The surface this binder covers is mostly helical, with a hydrophobic patch bordered by charged side chains and short loops. It belongs to a PIN domain-containing protein from Hyphomicrobiales. All structures and binding changes here are computed, not measured in the lab.

Target sequence: MTADSRIFVDTNVLIYARDGAAAEKRDVAALWLRRLVMQGRILINLQVLNELTRWVLRNEAVPLDIARTRIDELRRFGDAGLQAIHTANAWSVRERLGYQWFDCLLIAFASAEGCRYFLSEDMGHETRYGDLTIINPFRVDPDAFFKAN

Starting binder, a 66-residue minibinder: DVRRRARRLVAEARREMERFPDPEAFAIAFMWILEGILERQGERELYREVRRAFWREVARINRRRR

The predicted pose of the binder on its target:
Amino acid sequence: MTADSRIFVDTNVLIYARDGAAAEKRDVAALWLRRLVMQGRILINLQVLNELTRWVLRNEAVPLDIARTRIDELRRFGDAGLQAIHTANAWSVRERLGYQWFDCLLIAFASAEGCRYFLSEDMGHETRYGDLTIINPFRVDPDAFFKAN
Amino acid sequence: DVRRRARRLVAEARREMERFPDPEAFAIAFMWILEGILERQGERELYREVRRAFWREVARINRRRR
């Protein structure tokens, strides 16, 4: 029934979808987000939520209760915390891919959740870690992607 | 009128939301995106009215589905 795996979404994709300063990237990220939600395939975790919280508090002049409400709503897309196994596996990600530590944690998490795809601009497009493939959302048309995948 | 504009925005999304299995997820994603757009345009009051209208639609859909 739900044979299609969920797709992990890096923090920056959600930021681009909201941030008005980069209109072209915003529109593309927003389209990806809409397609992911409509397909029921979006996945994030507590680390992404915490990174979004930091971004909102630094970049938007909103009251704390409003900021909290926005982040709490996004928990619907996933709010699982990291476990010790994710940290242990992140060392393998670091060894193979050389990314920043917190990015290695996200990849380890997505891999452990069985994701086949990981959306991120900042990591190498089409880089593989096991069965996980990193996709740069700004290099792939989301409508073409979901048609094939 | 702000309320009329907000209802118009929600009305365009209503049919899709009513057919969608998870109207809360739809509303959350849509409003995350829309808040960025409307804040840039100085339309904070419009955004607040859109949120109220969207959450009313979610509640209405959920009651109907019982």

The binder's second helix makes most of the contacts, laying I28, A29, W32 and I33 against a patch that includes the target's L33, V37, L74 and F77. Each mutant is built on and compared with the best design so far, called the incumbent.

If the binder carried D22W, would its binding to the target get stronger?

Prediction: No, it would weaken. D22, in the loop before the second helix, forms a salt bridge with the target's R76. Tryptophan rests against target G40 instead, and the binder's E24 also loses its hold on R76. The new packing seems a poor trade for those charge pairs.

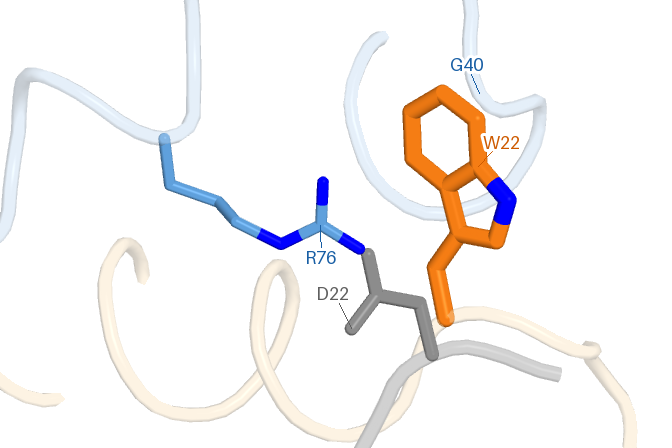
D22W near target G40 and R76, with the old side chain in gray, the new one in orange and target residues in blue. Here and below, any dashes link polar atoms that lie close in one sampled model; only those that persist from model to model count as bonds in the text.

What is your best estimate: does A29Y strengthen, weaken or preserve binding?

Prediction: It strengthens binding greatly. On the second helix, alanine touches the target's L33 and V37. Tyrosine keeps both and reaches R34 and F77, probably filling hydrophobic space that a methyl group leaves empty. This mutant becomes the incumbent.

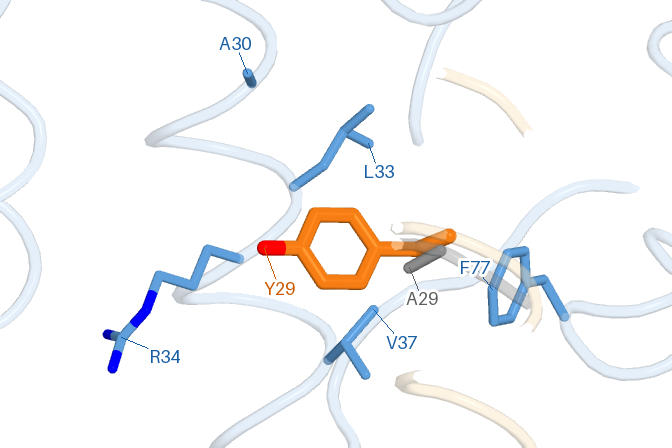
A29Y with target L33, R34, V37 and F77.

Which tag fits E35R/R40K: better, worse or tie?

Prediction: Worse, by a wide margin. Both positions lie on the second helix. E35 bridges the target's R18 and R70, whereas arginine only leans on R18 and brings positive charge to a positive site. K40 loses the hydrogen bonds that R40 makes to the backbone of target R18 and D19. Either substitution could be costly.

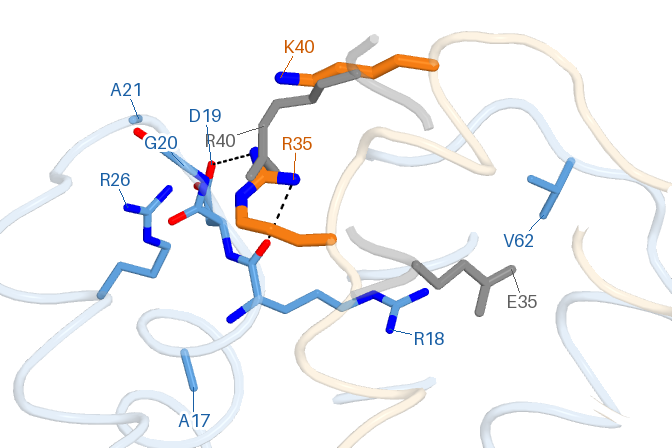
E35R/R40K with target R18, D19 and R26.

Would I28Y/Y47V make the binder hold more tightly?

Prediction: No, it would weaken binding sharply. I28 nestles among the target's E73, L74, R76 and F77, and tyrosine loses the L74 contact. On the third helix, Y47 packs and hydrogen-bonds with target R70, which valine hardly reaches. New salt bridges elsewhere apparently cannot compensate, though the blame cannot be divided.

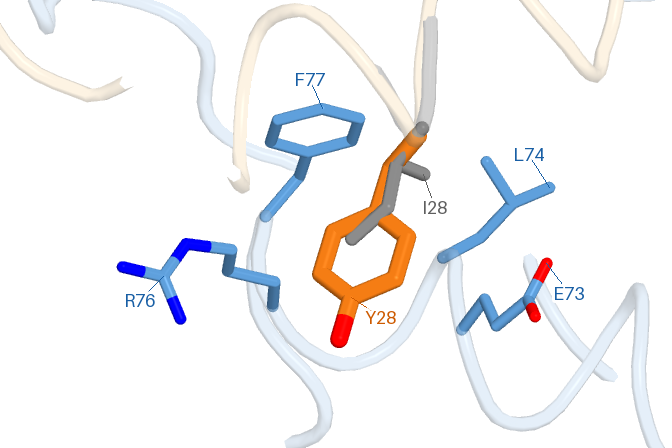
I28Y with target E73, L74, R76 and F77.

Would you expect D22N to strengthen, weaken or preserve binding?

Prediction: It weakens binding. Asparagine is nearly the shape of aspartate but neutral, and it makes no lasting contact with the target. This suggests that the loop position needs its negative charge to hold target R76.

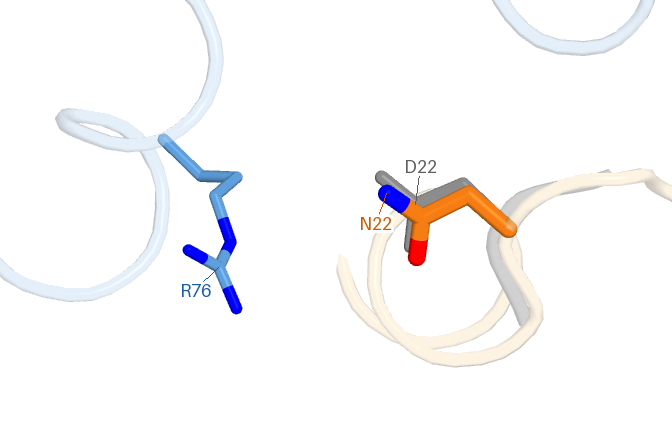
D22N with target R76.

Is the A25T mutant better, worse or a tie?

Prediction: Much worse. Early in the second helix, A25 only grazes the target's V37, R76 and F77. Threonine presses against V37 and F77, while the binder's Y29 loses F77. The branched, polar side chain may crowd a snug hydrophobic spot.

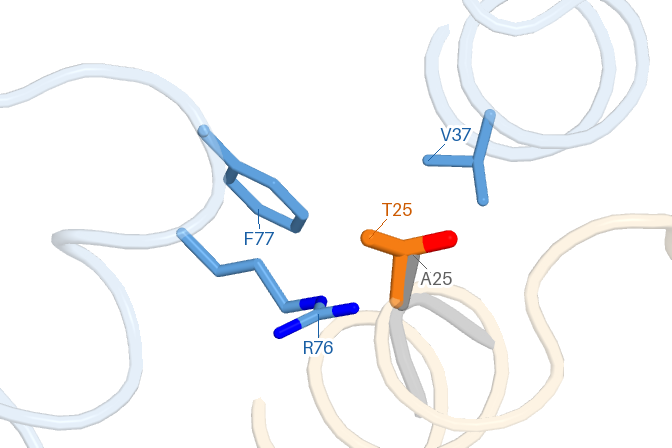
A25T with target V37, R76 and F77.

If the binder carried E35W, would binding get stronger?

Prediction: No, it would become far weaker. Tryptophan spreads over the target's R18, V62, I66 and R70 and hydrogen-bonds to E60, but both of the glutamate's salt bridges disappear, as does the contact of binder Y29 with target F77. Between two arginines, charge seems worth more than extra surface.

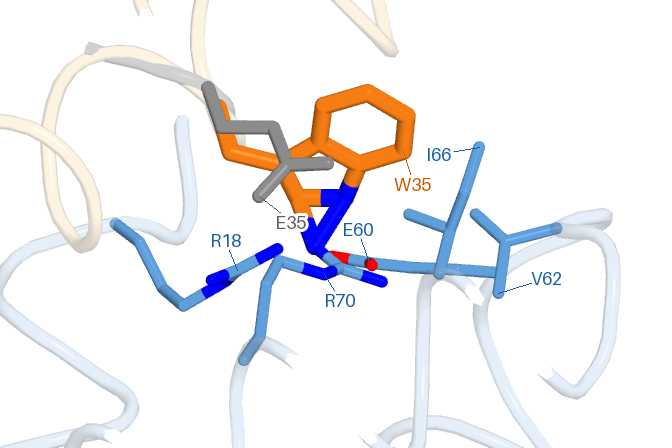
E35W with target R18, E60, V62, I66 and R70.

By your estimate, does R44W strengthen, weaken or preserve binding?

Prediction: It weakens binding. R44, on the third helix, hydrogen-bonds to the backbone of target A61. Tryptophan exchanges that bond for packing against V62, P63 and I66. The binder's Y29, E35 and R40 each lose a contact too, so the bulky ring may disturb the wider fit.

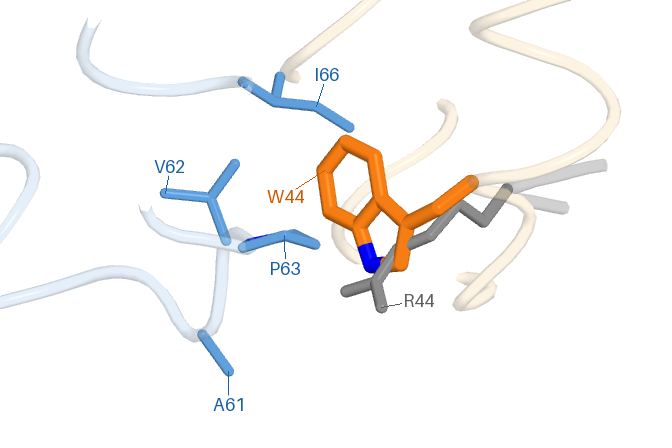
R44W with target A61, V62, P63 and I66.

How would you tag E39R: better, worse or tie?

Prediction: Better. Late in the second helix, E39 lies against target V62. Arginine instead packs against the acidic E60 on the same target loop and forms a salt bridge with it. Other contacts shift both ways, but this charge pair is the likely gain. E39R joins A29Y in the incumbent.

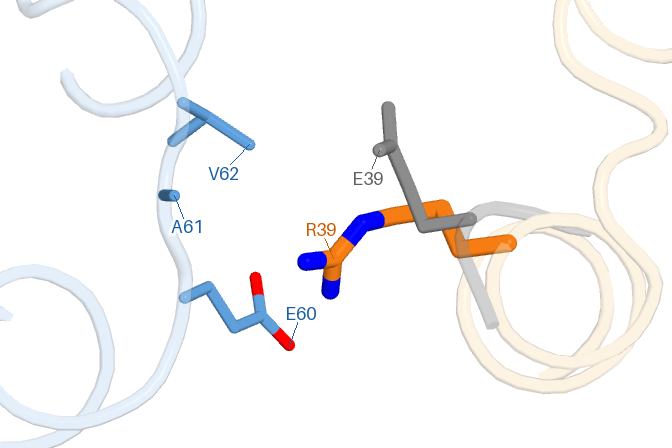
E39R with target E60, A61 and V62.

Would binding get stronger with P21F?

Prediction: No, it would weaken severely. The loop proline rests on target M38, whereas phenylalanine moves over to Q39 and G40. Proline also restricts the backbone, so the mutant may lose both a hydrophobic contact and a well-set loop.

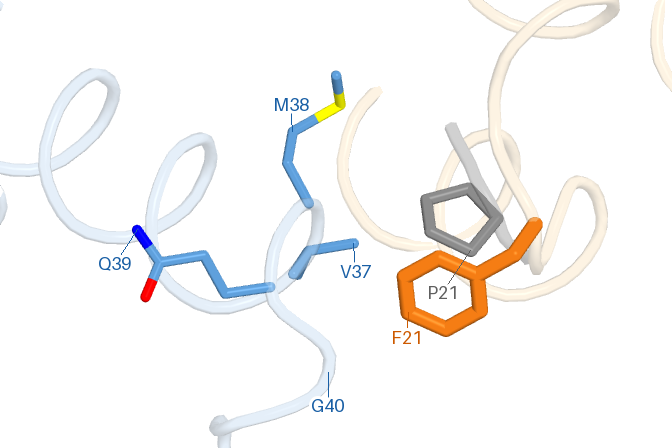
P21F with target M38, Q39 and G40.

Does E24S/A25V strengthen, weaken or preserve binding, in your estimate?

Prediction: It weakens binding greatly. At the start of the second helix, serine reduces the salt bridge with target R76 to a hydrogen bond. Valine pushes against target V37 and F77, as threonine did, and binder P21 leaves target M38. Crowding is again plausible, but the two substitutions are not separated.

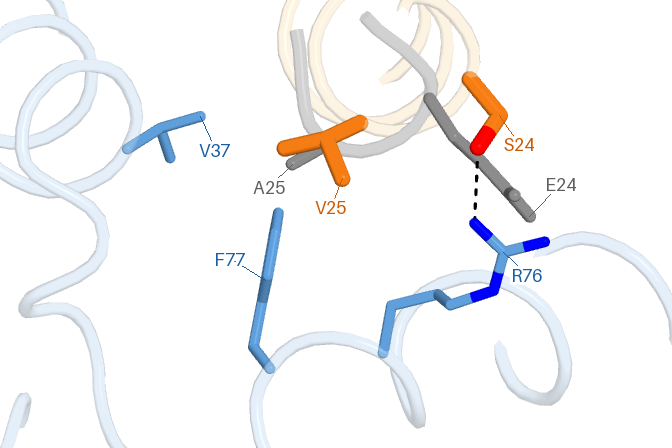
E24S/A25V with target V37, R76 and F77.

Better, worse or tie: where does Y29H belong?

Prediction: Worse. Histidine touches the same target residues as tyrosine, L33, R34, V37 and F77, so its partners alone do not explain the drop. A smaller, more polar ring probably covers this hydrophobic patch less well.

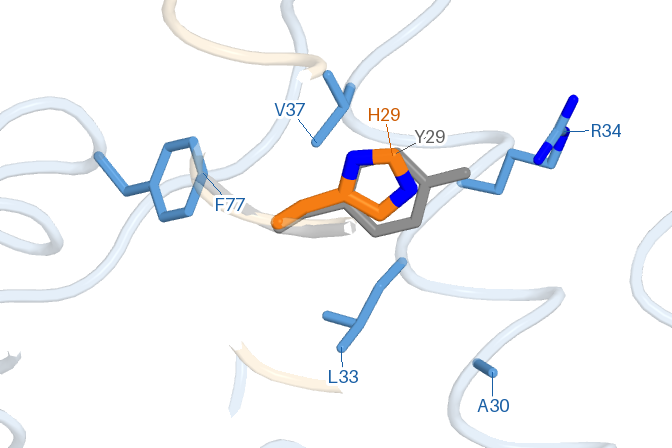
Y29H with target L33, R34, V37 and F77.

If the binder carried R19Q, would it bind more strongly?

Prediction: No, binding would stay about the same. R19, on the first helix, sits near the like-charged target R34. Glutamine removes that pairing and only brushes R34 and M38, suggesting that any repulsion costs little. The incumbent keeps R19.

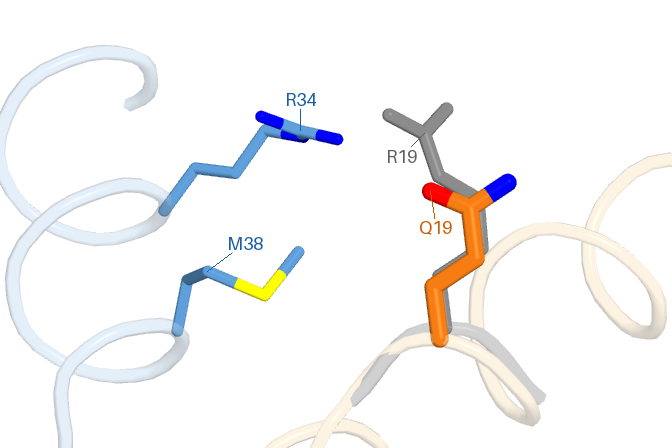
R19Q with target R34 and M38.

What would you estimate for D22Q/F26I: stronger, weaker or preserved binding?

Prediction: Weaker. Glutamine offers target R76 only a hydrogen bond, and binder E24 loses its salt bridge there too. On the second helix, F26 scarcely meets target V37, while isoleucine packs against M38. The result fits the other losses of D22, although F26I may contribute.

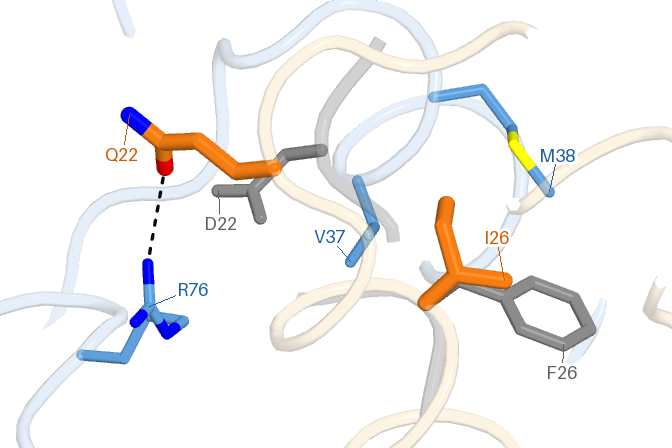
D22Q/F26I with target V37, M38 and R76.

Which tag suits I33F: better, worse or tie?

Prediction: Worse. Midway along the second helix, I33 fits against the target's A17 and A30. Phenylalanine keeps A30 but swaps A17 for R26, and binder Y29 comes away from target V37 and F77. The larger ring seems to displace its neighbor.

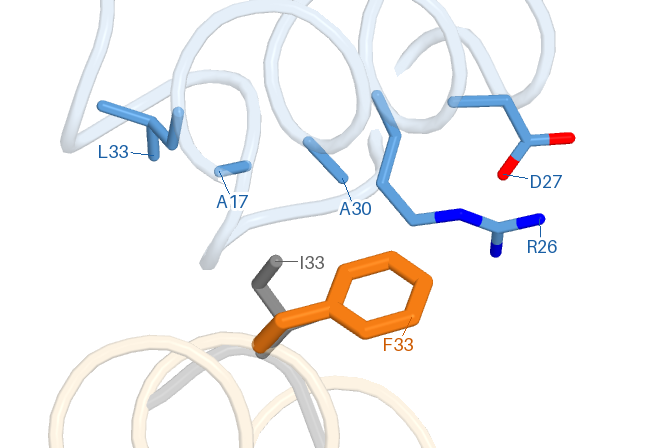
I33F with target A17, R26 and A30.

Would A25L give stronger binding?

Prediction: No, binding would weaken. Leucine packs against the target's R76 and F77, but binder Y29 loses F77 and binder R39 loses its bridge to target E60. Like threonine and valine, leucine appears to need more room than this position offers.

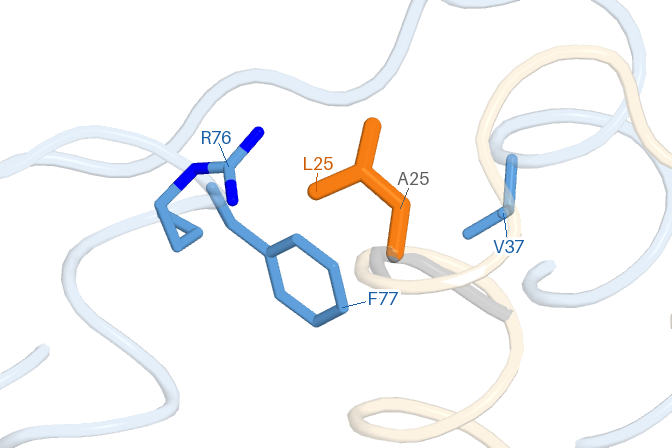
A25L with target V37, R76 and F77.

Is your best estimate that W32Y/E35Y strengthens, weakens or preserves binding?

Prediction: It weakens binding greatly. At the center of the interface, Y32 keeps the tryptophan's hydrogen bond to the backbone of target L14 and still packs against R18 and L74, but the binder backbone's bond to R18 is lost. Y35 gives up the salt bridges to target R18 and R70. Given E35W, that could suffice to explain the drop, leaving the effect of W32Y uncertain.

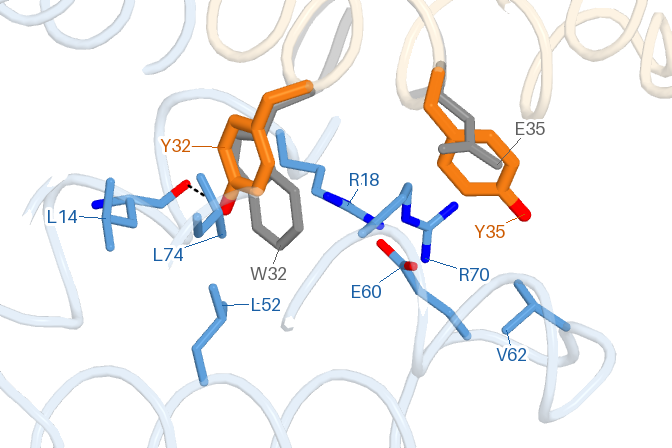
W32Y/E35Y with target L14, R18, R70 and L74.

How would you tag E24R/M31L: better, worse or tie?

Prediction: Better. R24 still packs against target R76, but a salt bridge becomes a meeting of like charges. Farther along the second helix, L31 only skims target R18, as methionine did. These contacts do not explain the gain, and neither substitution can be credited alone. Both enter the incumbent.

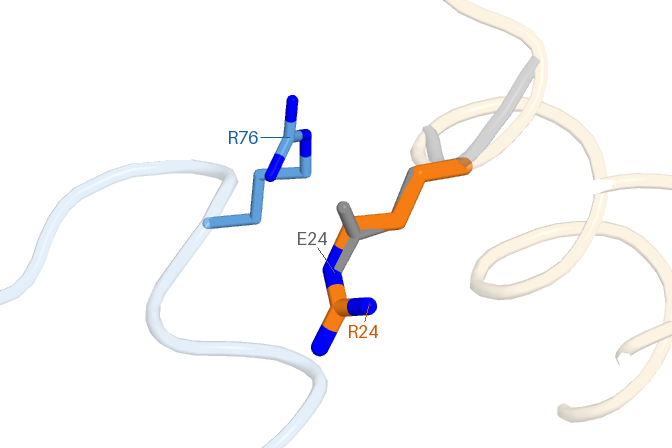
E24R with target R76.

The best design overall carries E24R/A29Y/M31L/E39R. It has a confidently modelled interface and is predicted to bind far better than the starting binder.

Final sequence: DVRRRARRLVAEARREMERFPDPRAFAIYFLWILEGILRRQGERELYREVRRAFWREVARINRRRR

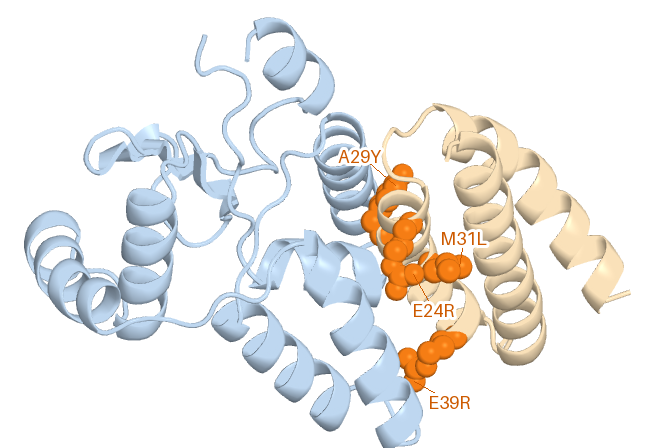
The final complex, with the target in pale blue, the binder in pale orange and side chains that differ from the start as orange spheres.

Against this target, the predictions favor a helix with closely fitted hydrophobic side chains. The clearest gain comes from tyrosine at binder position 29, covering the target's L33, V37 and F77. Around it, the best design keeps a small alanine at 25, isoleucines at 28 and 33, and tryptophan at 32, although 28 and 32 are changed only in double mutants. Proline is favored at 21, against target M38.

Around this core, the predictions favor matched charges: aspartate at binder position 22 for target R76, glutamate at 35 for target R18 and R70, and arginine at 39 for target E60. Position 24 does not appear to need an acid, at least alongside L31. They disfavor removing the charge at 22 or 35, enlarging 25 or 33, and trading polar bonds for bulky rings, as at 44. Added contacts often accompany weaker predicted binding when Y29 loses its seat on target F77.